Biochemist: Which surface of the target, a YigZ family protein from a Clostridiales bacterium, does this nanobody cover? Both chains are numbered sequentially, with no antibody scheme.

Target: MEFAKTNEIVEKKSKFLGFLLECEDEETIKKALECLKKEHKKANHICWAGRMKSPFFEKAVDDGEPSGTAGRPILGVMQKKDKQNACIFVVRYFGGIKLGAGGLVRAYAKVAADLLQ

Starting nanobody: QVQLQESGGGLVQAGGSLRLSCAASAAISDLIYAGWYRQAPGKERAAAAAAFSDGYTGAADSVKGRFTISRDNAKNTVYLQMNSLKPEDTAVYYCAALYVDSVAPLYWGQGTQVTVSS

Structure prediction before any mutation:
């Protein structure tokens, strides 16, 4: 699977790996998610958001993070930067220190914002 | 930088209502996230309610159905409506906001005390 851009941030020993996928269909998102699950079998969470223009698609996925703390921050960044026909995945490895809901929102938004620079 | 200022806290009897306000120094139409957090004595700060740029709102299970987050873009203010207050809702309440910026932190207010008496 070829991603347009990748990055990494570390927050309170948790590692957040970002993956920008440019895509125009949901099947491509499913294939990318399967590839990330295989490559990152020990990840605690693989969160994501996607936006497509035709057909219209918007989705935010928290994958076991507290509701609204991961996928929606990613989606919000994509919306504010007017990024379409793309999906952002964030793979998290828990570092043993809880970030809290505010810390999570900021971390996921930061990964997404950095990818879309 | 963005400044957030809470108001509307105070002493209220159990079963009562309060509305907290969080005035922002930058346009809240540019927020991707606004949240209300609370910290009771001896406890960690915990999320109470959240609002996102797509209009989705949520509340913690302990306050679901009683607390409602809303926003007024014209007044540049985020609100927390708190109904059916209980003594266990006693805490310092903080407003938090996130603007899309690759280096910007989550902005926090200074907090407002809410005390619920029985």
């Amino acid at each position: 699977m070829e991603f347009a851009k990748t990055n990494e941030i570390v927050e309170k020993k948790s590692k957040f790996l970002g993956f920008l996928l440019e895509c125009e269909d949901e099947e491509t998102i499913k294939k990318a998610l399967e590839c990330l699950k295989k490559e990152h079998k020990k990840a605690n969470h693989i969160c994501w958001a996607g936006r497509m223009k035709s057909p219209f698609f918007e989705k935010a996925v928290d994958d076991g993070e507290p509701s609204g703390t991961a996928g929606r921050p990613i989606l919000g960044v994509m919306q504010k930067k007017d990024k379409q026909n793309a999906c952002i995945f964030v793979v998290r490895y828990f570092g043993g220190i809880k970030l809290g809901a505010g810390g999570l929102v900021r971390a996921y938004a930061k990964v997404a914002a950095d990818l879309l620079q | 930088q963005v400044q957030l200022q809470e108001s509307g806290g105070g002493l209220v009897q159990a079963g009562g209502s309060l509305r907290l306000s969080c005035a922002a120094s930058a346009a809240i139409s540019d927020l991707i996230y606004a949240g209300w957090y609370r910290q009771a004595p001896g406890k960690e700060r915990a999320a109470a309610a959240a609002a996102f740029s797509d209009g989705y709102t949520g509340a913690a299970d302990s306050v679901k159905g009683r607390f409602t987050i809303s926003r007024d873009n014209a007044k540049n203010t985020v609100y927390l409506q708190m109904n059916s207050l209980k003594p266990e809702d006693t805490a310092v309440y903080y407003c938090a906001a996130l603007y899309v910026d690759s280096v910007a932190p989550l902005y926090w207010g200074q907090g407002t005390q809410v005390t619920v008496s029985s």

Structural biologist: Mostly two helical stretches, Arg72 to Lys81 and Val105 to Ala113, where small and nonpolar residues lie among lysines and arginines. The structures are models, so every effect on binding is a prediction, not a measurement.

Biochemist: What do Leu31Gly, Ile32Val and Leu98Phe do together?

Structural biologist: In CDR1, Leu31 grazes the target's Lys80, and Ile32 rests on its Gly76, Val77 and Lys80. CDR3's Leu98 meets target Val105 and Arg106. This design underperforms badly in silico, with no reliable placement. Trimming two side chains while enlarging another may spoil the fit.

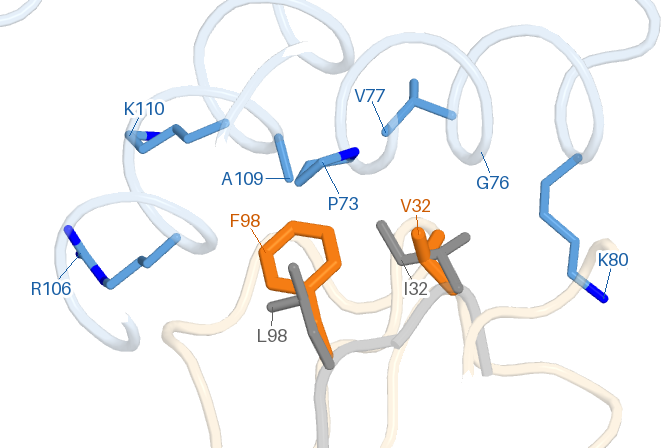
Ile32Val and Leu98Phe near target Val77 and Arg106, with old side chains gray, new ones orange and target residues blue. Throughout, dashed lines are the polar contacts of just the one model drawn; the discussion ignores those that don't recur across predictions.

Biochemist: What about Ser53Ile with Ala104Val?

Structural biologist: Ser53 in CDR2 hydrogen-bonds to target Gln79, while Ala104 in CDR3 has no lasting contact. The predicted gain is large, making this the incumbent, the design that later replacements build on. Ile53 lies against target Gly76, Gln79 and Lys80, while Val104 meets target Lys110 and makes a backbone hydrogen bond to Arg106. Binder Asp30 also gains a salt bridge to target Lys80. Added nonpolar contact probably helps, though neither replacement can take sole credit.

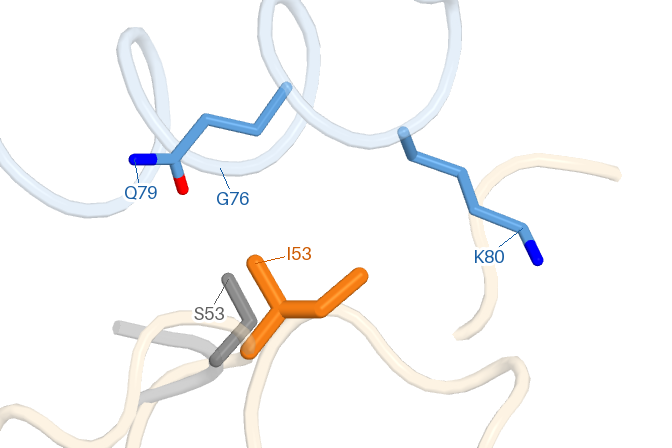
Ser53Ile beside target Gly76, Gln79 and Lys80.

Biochemist: And Ile53Val, Leu98Pro and Pro105Asn?

Structural biologist: Ile53 has those contacts, while Leu98 and Pro105 only brush the target around Arg106. Predicted affinity is far lower, and no convincing complex emerges. Proline at 98 could distort CDR3, and valine shortens the reach of position 53.

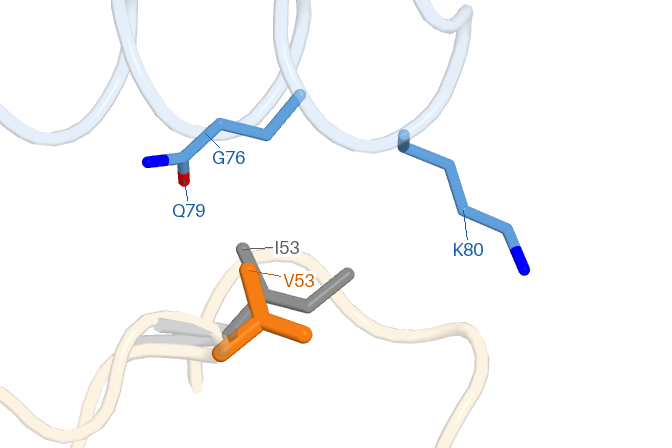
Ile53Val overlaid on the earlier pose, by target Gly76, Gln79 and Lys80.

Biochemist: How do Leu31Val, Gly58Asp and Val100Leu fare?

Structural biologist: Only Val100 in CDR3 steadily touches the target, at Val77 and Lys80. The design outperforms the incumbent in silico, and all three replacements carry forward. Leu100 also reaches target Lys81, Asp58 skims target Ser67, and Val31 stays uninvolved. The longer leucine plausibly fills its site better, but its effect isn't isolated.

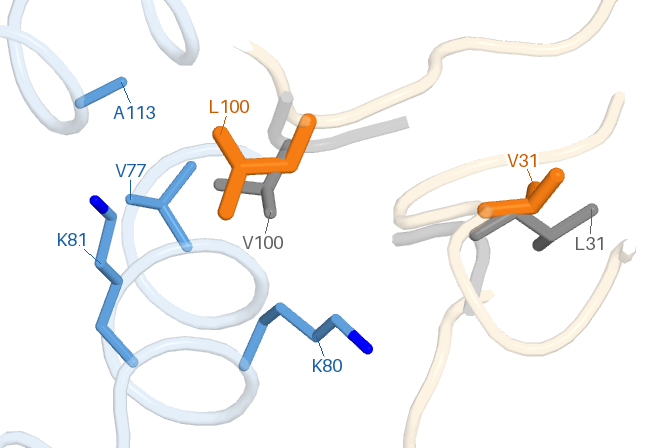
Val100Leu and Leu31Val, with target Val77, Lys80 and Lys81.

Biochemist: What happens with Ala34Ser, Tyr56Arg and Pro105Glu?

Structural biologist: Ala34 has no regular partner, CDR2's Tyr56 leans on target Arg72, and Pro105 grazes target Arg106. Predicted affinity is about the same, so the incumbent stays. Ser34 and Glu105 make no stable contact. Arg56 still lies against Arg72, perhaps because arginines can stack despite their like charges.

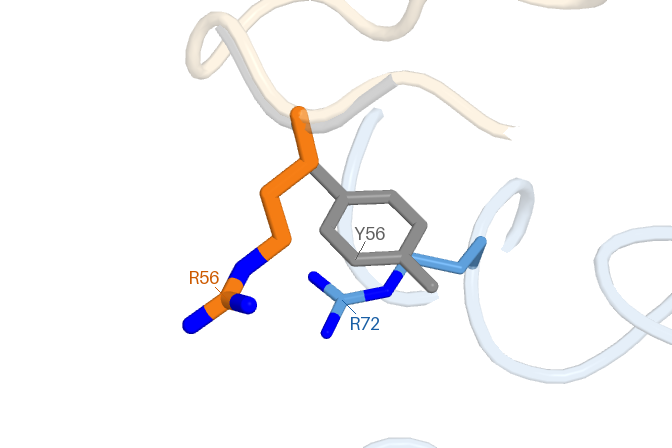
Tyr56Arg beside target Arg72.

Biochemist: And Phe52Glu, Tyr56Asp and Leu100Gln?

Structural biologist: Phe52 in CDR2 covers target Gly68, Arg72 and Pro73, Tyr56 shares that arginine, and Leu100 spans target Val77, Lys80 and Lys81. The combination is computed to be strongly unfavorable, with no dependable binding arrangement. Acids might seem suited to a basic surface, but the lost nonpolar contact probably matters more.

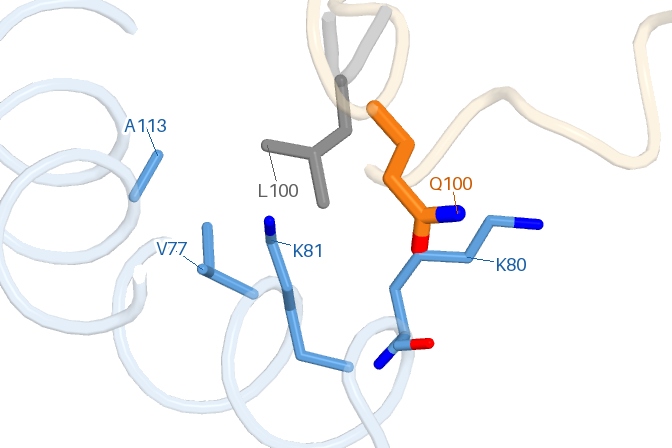
Leu100Gln overlaid on the earlier pose, near target Val77, Lys80 and Lys81.

Biochemist: What of Tyr33Asp, Leu100Asn and Leu106Lys?

Structural biologist: Tyr33 in CDR1 sits on target Val105, Leu100 on the patch around Val77, and CDR3's Leu106 on target Gly102 and Arg106. The predicted loss is large, and the nanobody's position becomes uncertain. Burying polar groups there is likely costly, and Lys106 may repel the target's Arg106.

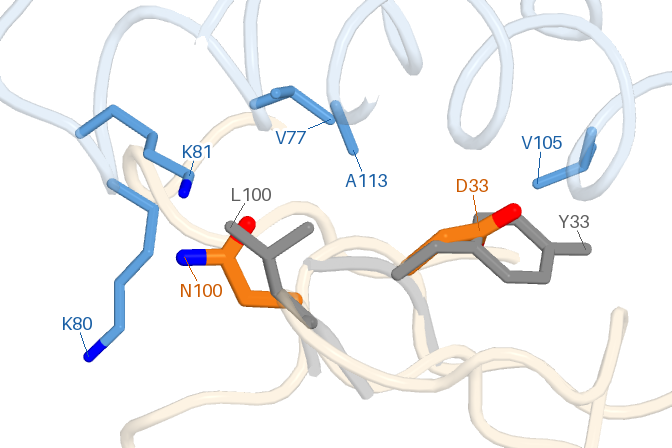
Leu100Asn and Tyr33Asp overlaid on the earlier pose, with target Val77, Lys80 and Val105.

Biochemist: How about Val103Gln and Val104Tyr in CDR3?

Structural biologist: Both valines make backbone hydrogen bonds to target Arg106, and Val104 nestles against target Ala109 and Lys110. This design underperforms in silico. Tyr104 keeps its backbone bond and adds hydrogen bonds to target Asp114 and Gln117, but binder positions 102 and 103 lose their backbone bonds, and framework Arg45 and Trp108 leave target Ala101. Those losses may outweigh the new bonds.

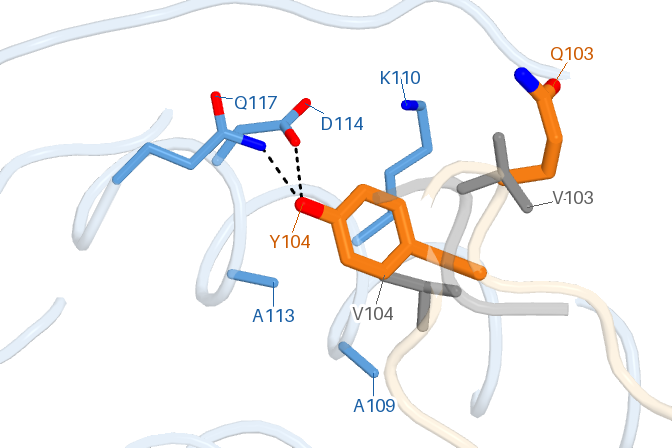
Val104Tyr and Val103Gln, with target Lys110, Asp114 and Gln117.

Biochemist: And Ser29Phe, Phe52Leu and Ser102Ile?

Structural biologist: CDR1's Ser29 brushes target Lys80, Phe52 covers the patch around Pro73, and Ser102's backbone bonds to target Lys110. Predicted affinity is much lower. Losing the aromatic ring may contribute, but without a trustworthy complex the contacts can't settle it.

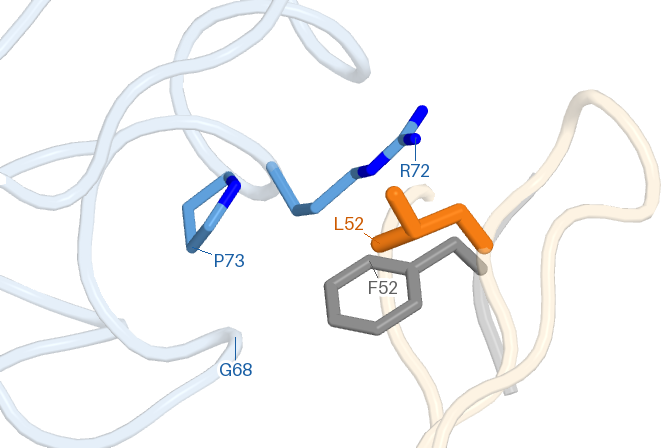
Phe52Leu by target Gly68, Arg72 and Pro73.

Biochemist: What do Ile32Tyr, Phe52Val and Leu98Ile give?

Structural biologist: Ile32 touches target Gly76 and Val77, Phe52 the Pro73 patch, and Leu98 target Val105 and Arg106. The result is a large predicted loss. The nanobody shifts: Val52 disengages, Tyr32 takes over target Gly68, Arg72 and Pro73, and Ile98 adds target Gly102. Binder Asp30 loses its salt bridge. The tyrosine seems to fill the vacated site at the expense of the wider fit.

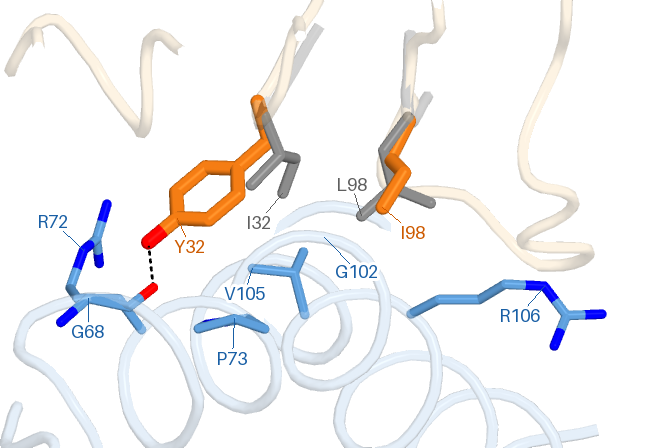
Ile32Tyr and Leu98Ile near target Arg72, Pro73 and Val105, with the old binder overlaid on the new pose.

Biochemist: And Phe52Trp, Ile53Arg and Leu98Tyr?

Structural biologist: Phe52 and Ile53 lie along the target's Arg72 helix, and Leu98 on its Val105 helix. This design heavily underperforms in silico and finds no clear seat. Arg53 would bring positive charge toward target Lys80, and Tyr98 may be too bulky.

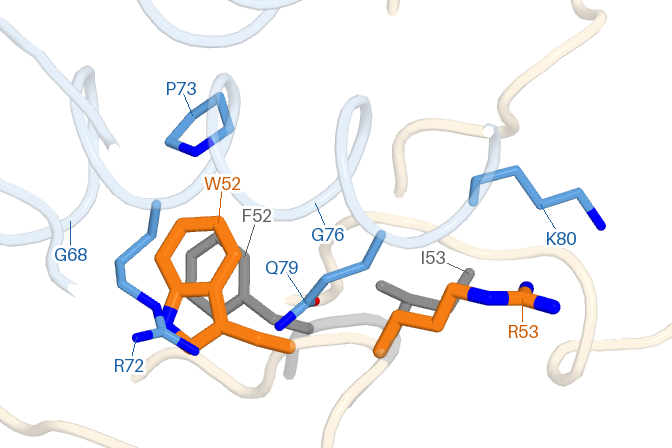
Phe52Trp and Ile53Arg, with target Arg72, Pro73, Gln79 and Lys80.

Biochemist: What about Tyr56Arg and Pro105Glu without Ala34Ser?

Structural biologist: Tyr56 rests on target Arg72, and Pro105 lightly touches target Arg106. The design comes out roughly level with the incumbent in silico. Again Arg56 keeps the arginine contact and Glu105 has no steady partner, so Ala34Ser apparently matters little.

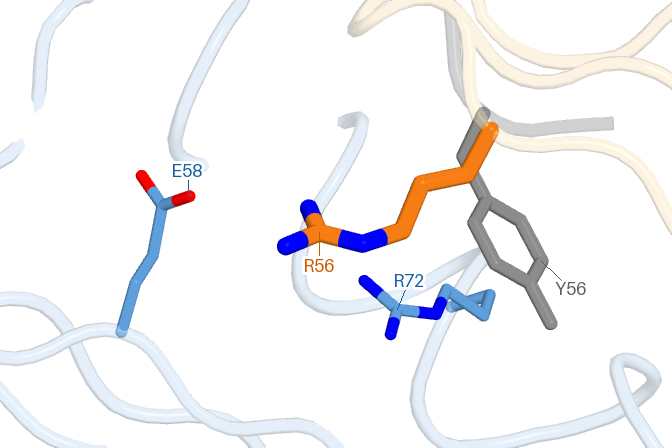
Tyr56Arg with target Glu58 and Arg72.

Biochemist: And Tyr56Arg with Ile28Leu?

Structural biologist: Tyr56 has that same partner, and CDR1's Ile28 has no consistent one. There is no clear predicted gain or loss. Leu28 stays uninvolved and Arg56 lies along target Arg72, suggesting that this contact doesn't require a ring.

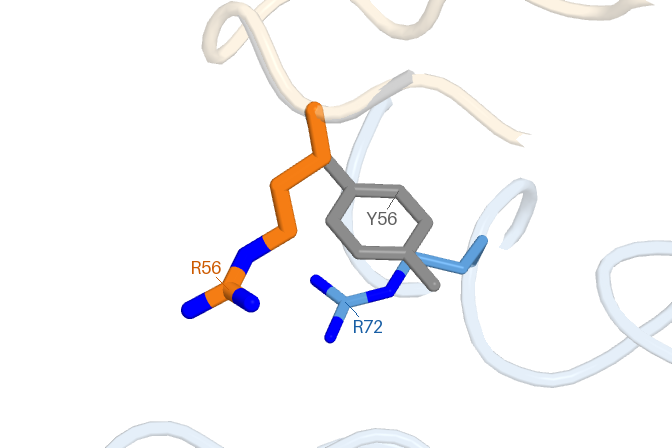
Tyr56Arg next to target Arg72.

Biochemist: How do Ser102Asn, Val103Ser and Pro105Glu compare?

Structural biologist: Ser102 and Val103 make backbone bonds to target Lys110 and Arg106, respectively, and Pro105 skims that arginine. The set is computed to be about neutral. None of the new residues holds a contact, so those bonds look dispensable, and their loss alone probably doesn't explain the Tyr104 design.

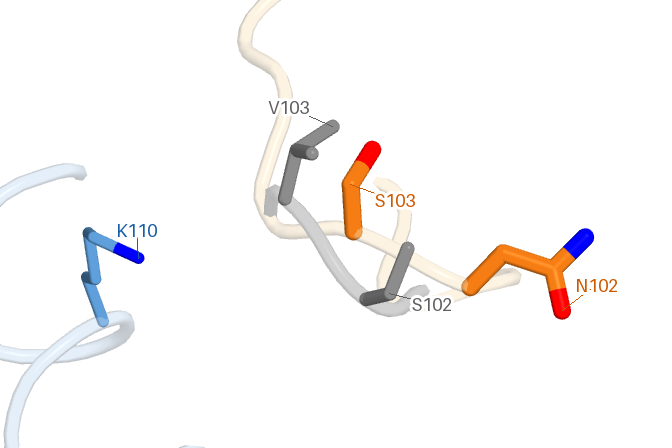
Val103Ser and Ser102Asn near target Lys110.

Biochemist: What about Tyr33Phe, Phe52Trp and Val103Ile?

Structural biologist: Tyr33 meets target Val105, Phe52 covers the Pro73 patch, and Val103 bonds to target Arg106. Predicted affinity is essentially unchanged, and the incumbent stays. Phe33 and Ile103 preserve those contacts, while Trp52 touches target Arg72, Pro73 and Val105. Keeping the rings seems sufficient, which points toward Arg53 or Tyr98 as the trouble in the earlier Trp52 design.

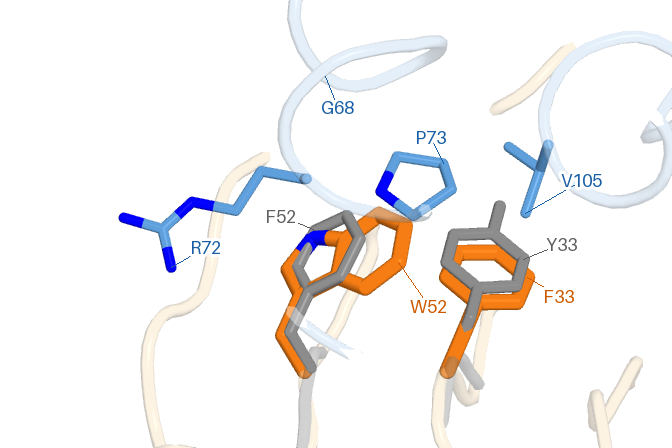
Phe52Trp and Tyr33Phe, with target Arg72, Pro73 and Val105.

Biochemist: And Ile32Glu, Leu98Tyr and Ser102His?

Structural biologist: Ile32 lies on target Gly76 and Val77, Leu98 on target Val105 and Arg106, and Ser102 bonds to target Lys110. These replacements are computed to be highly unfavorable, leaving no credible placement. A buried charge at 32 or crowding at 98 could be responsible.

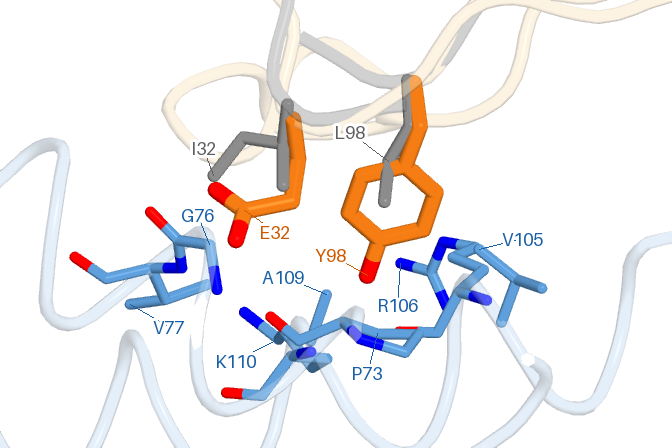
Leu98Tyr and Ile32Glu overlaid on the earlier pose, near target Gly76, Val77, Val105 and Arg106.

Biochemist: Which design leads overall?

Structural biologist: The one carrying Leu31Val, Ser53Ile, Gly58Asp, Val100Leu and Ala104Val, whose predicted affinity is far higher than the starting nanobody's.

Its sequence: QVQLQESGGGLVQAGGSLRLSCAASAAISDVIYAGWYRQAPGKERAAAAAAFIDGYTDAADSVKGRFTISRDNAKNTVYLQMNSLKPEDTAVYYCAALYLDSVVPLYWGQGTQVTVSS

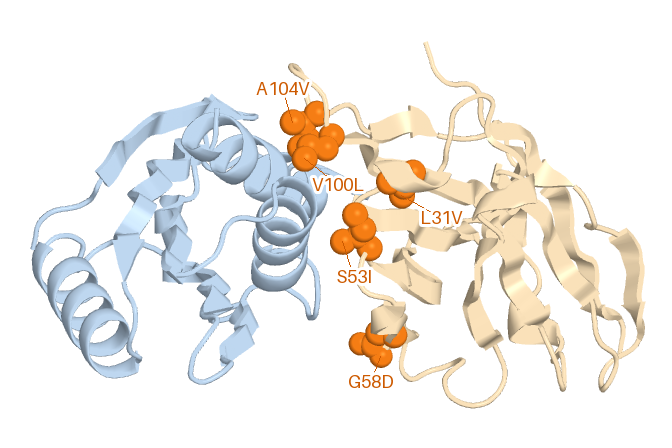
The whole final complex, with the target pale blue, the binder pale orange and side chains that differ from the start as orange spheres.

Biochemist: So what does this target want from a binder?

Structural biologist: The predictions favor nonpolar side chains fitted along both helices: aliphatic Ile32, Ile53 and Leu100 around target Gly76, Val77 and Lys80, and Leu98, Val104 and Leu106 from target Gly102 to Lys110. They favor aromatic rings at binder positions 52 and 33, over target Pro73 and Val105. Binder Asp30 and Asp54 add salt bridges to target Lys80 and Arg72, while binder positions 56, 102, 103 and 105 tolerate some change.

They disfavor charged or polar replacements in the nonpolar core, smaller residues at 52, and rings at 32 or 98. Every design that replaces Leu98 shows a large predicted loss, but because replacements come in groups, these preferences for single positions remain inferences.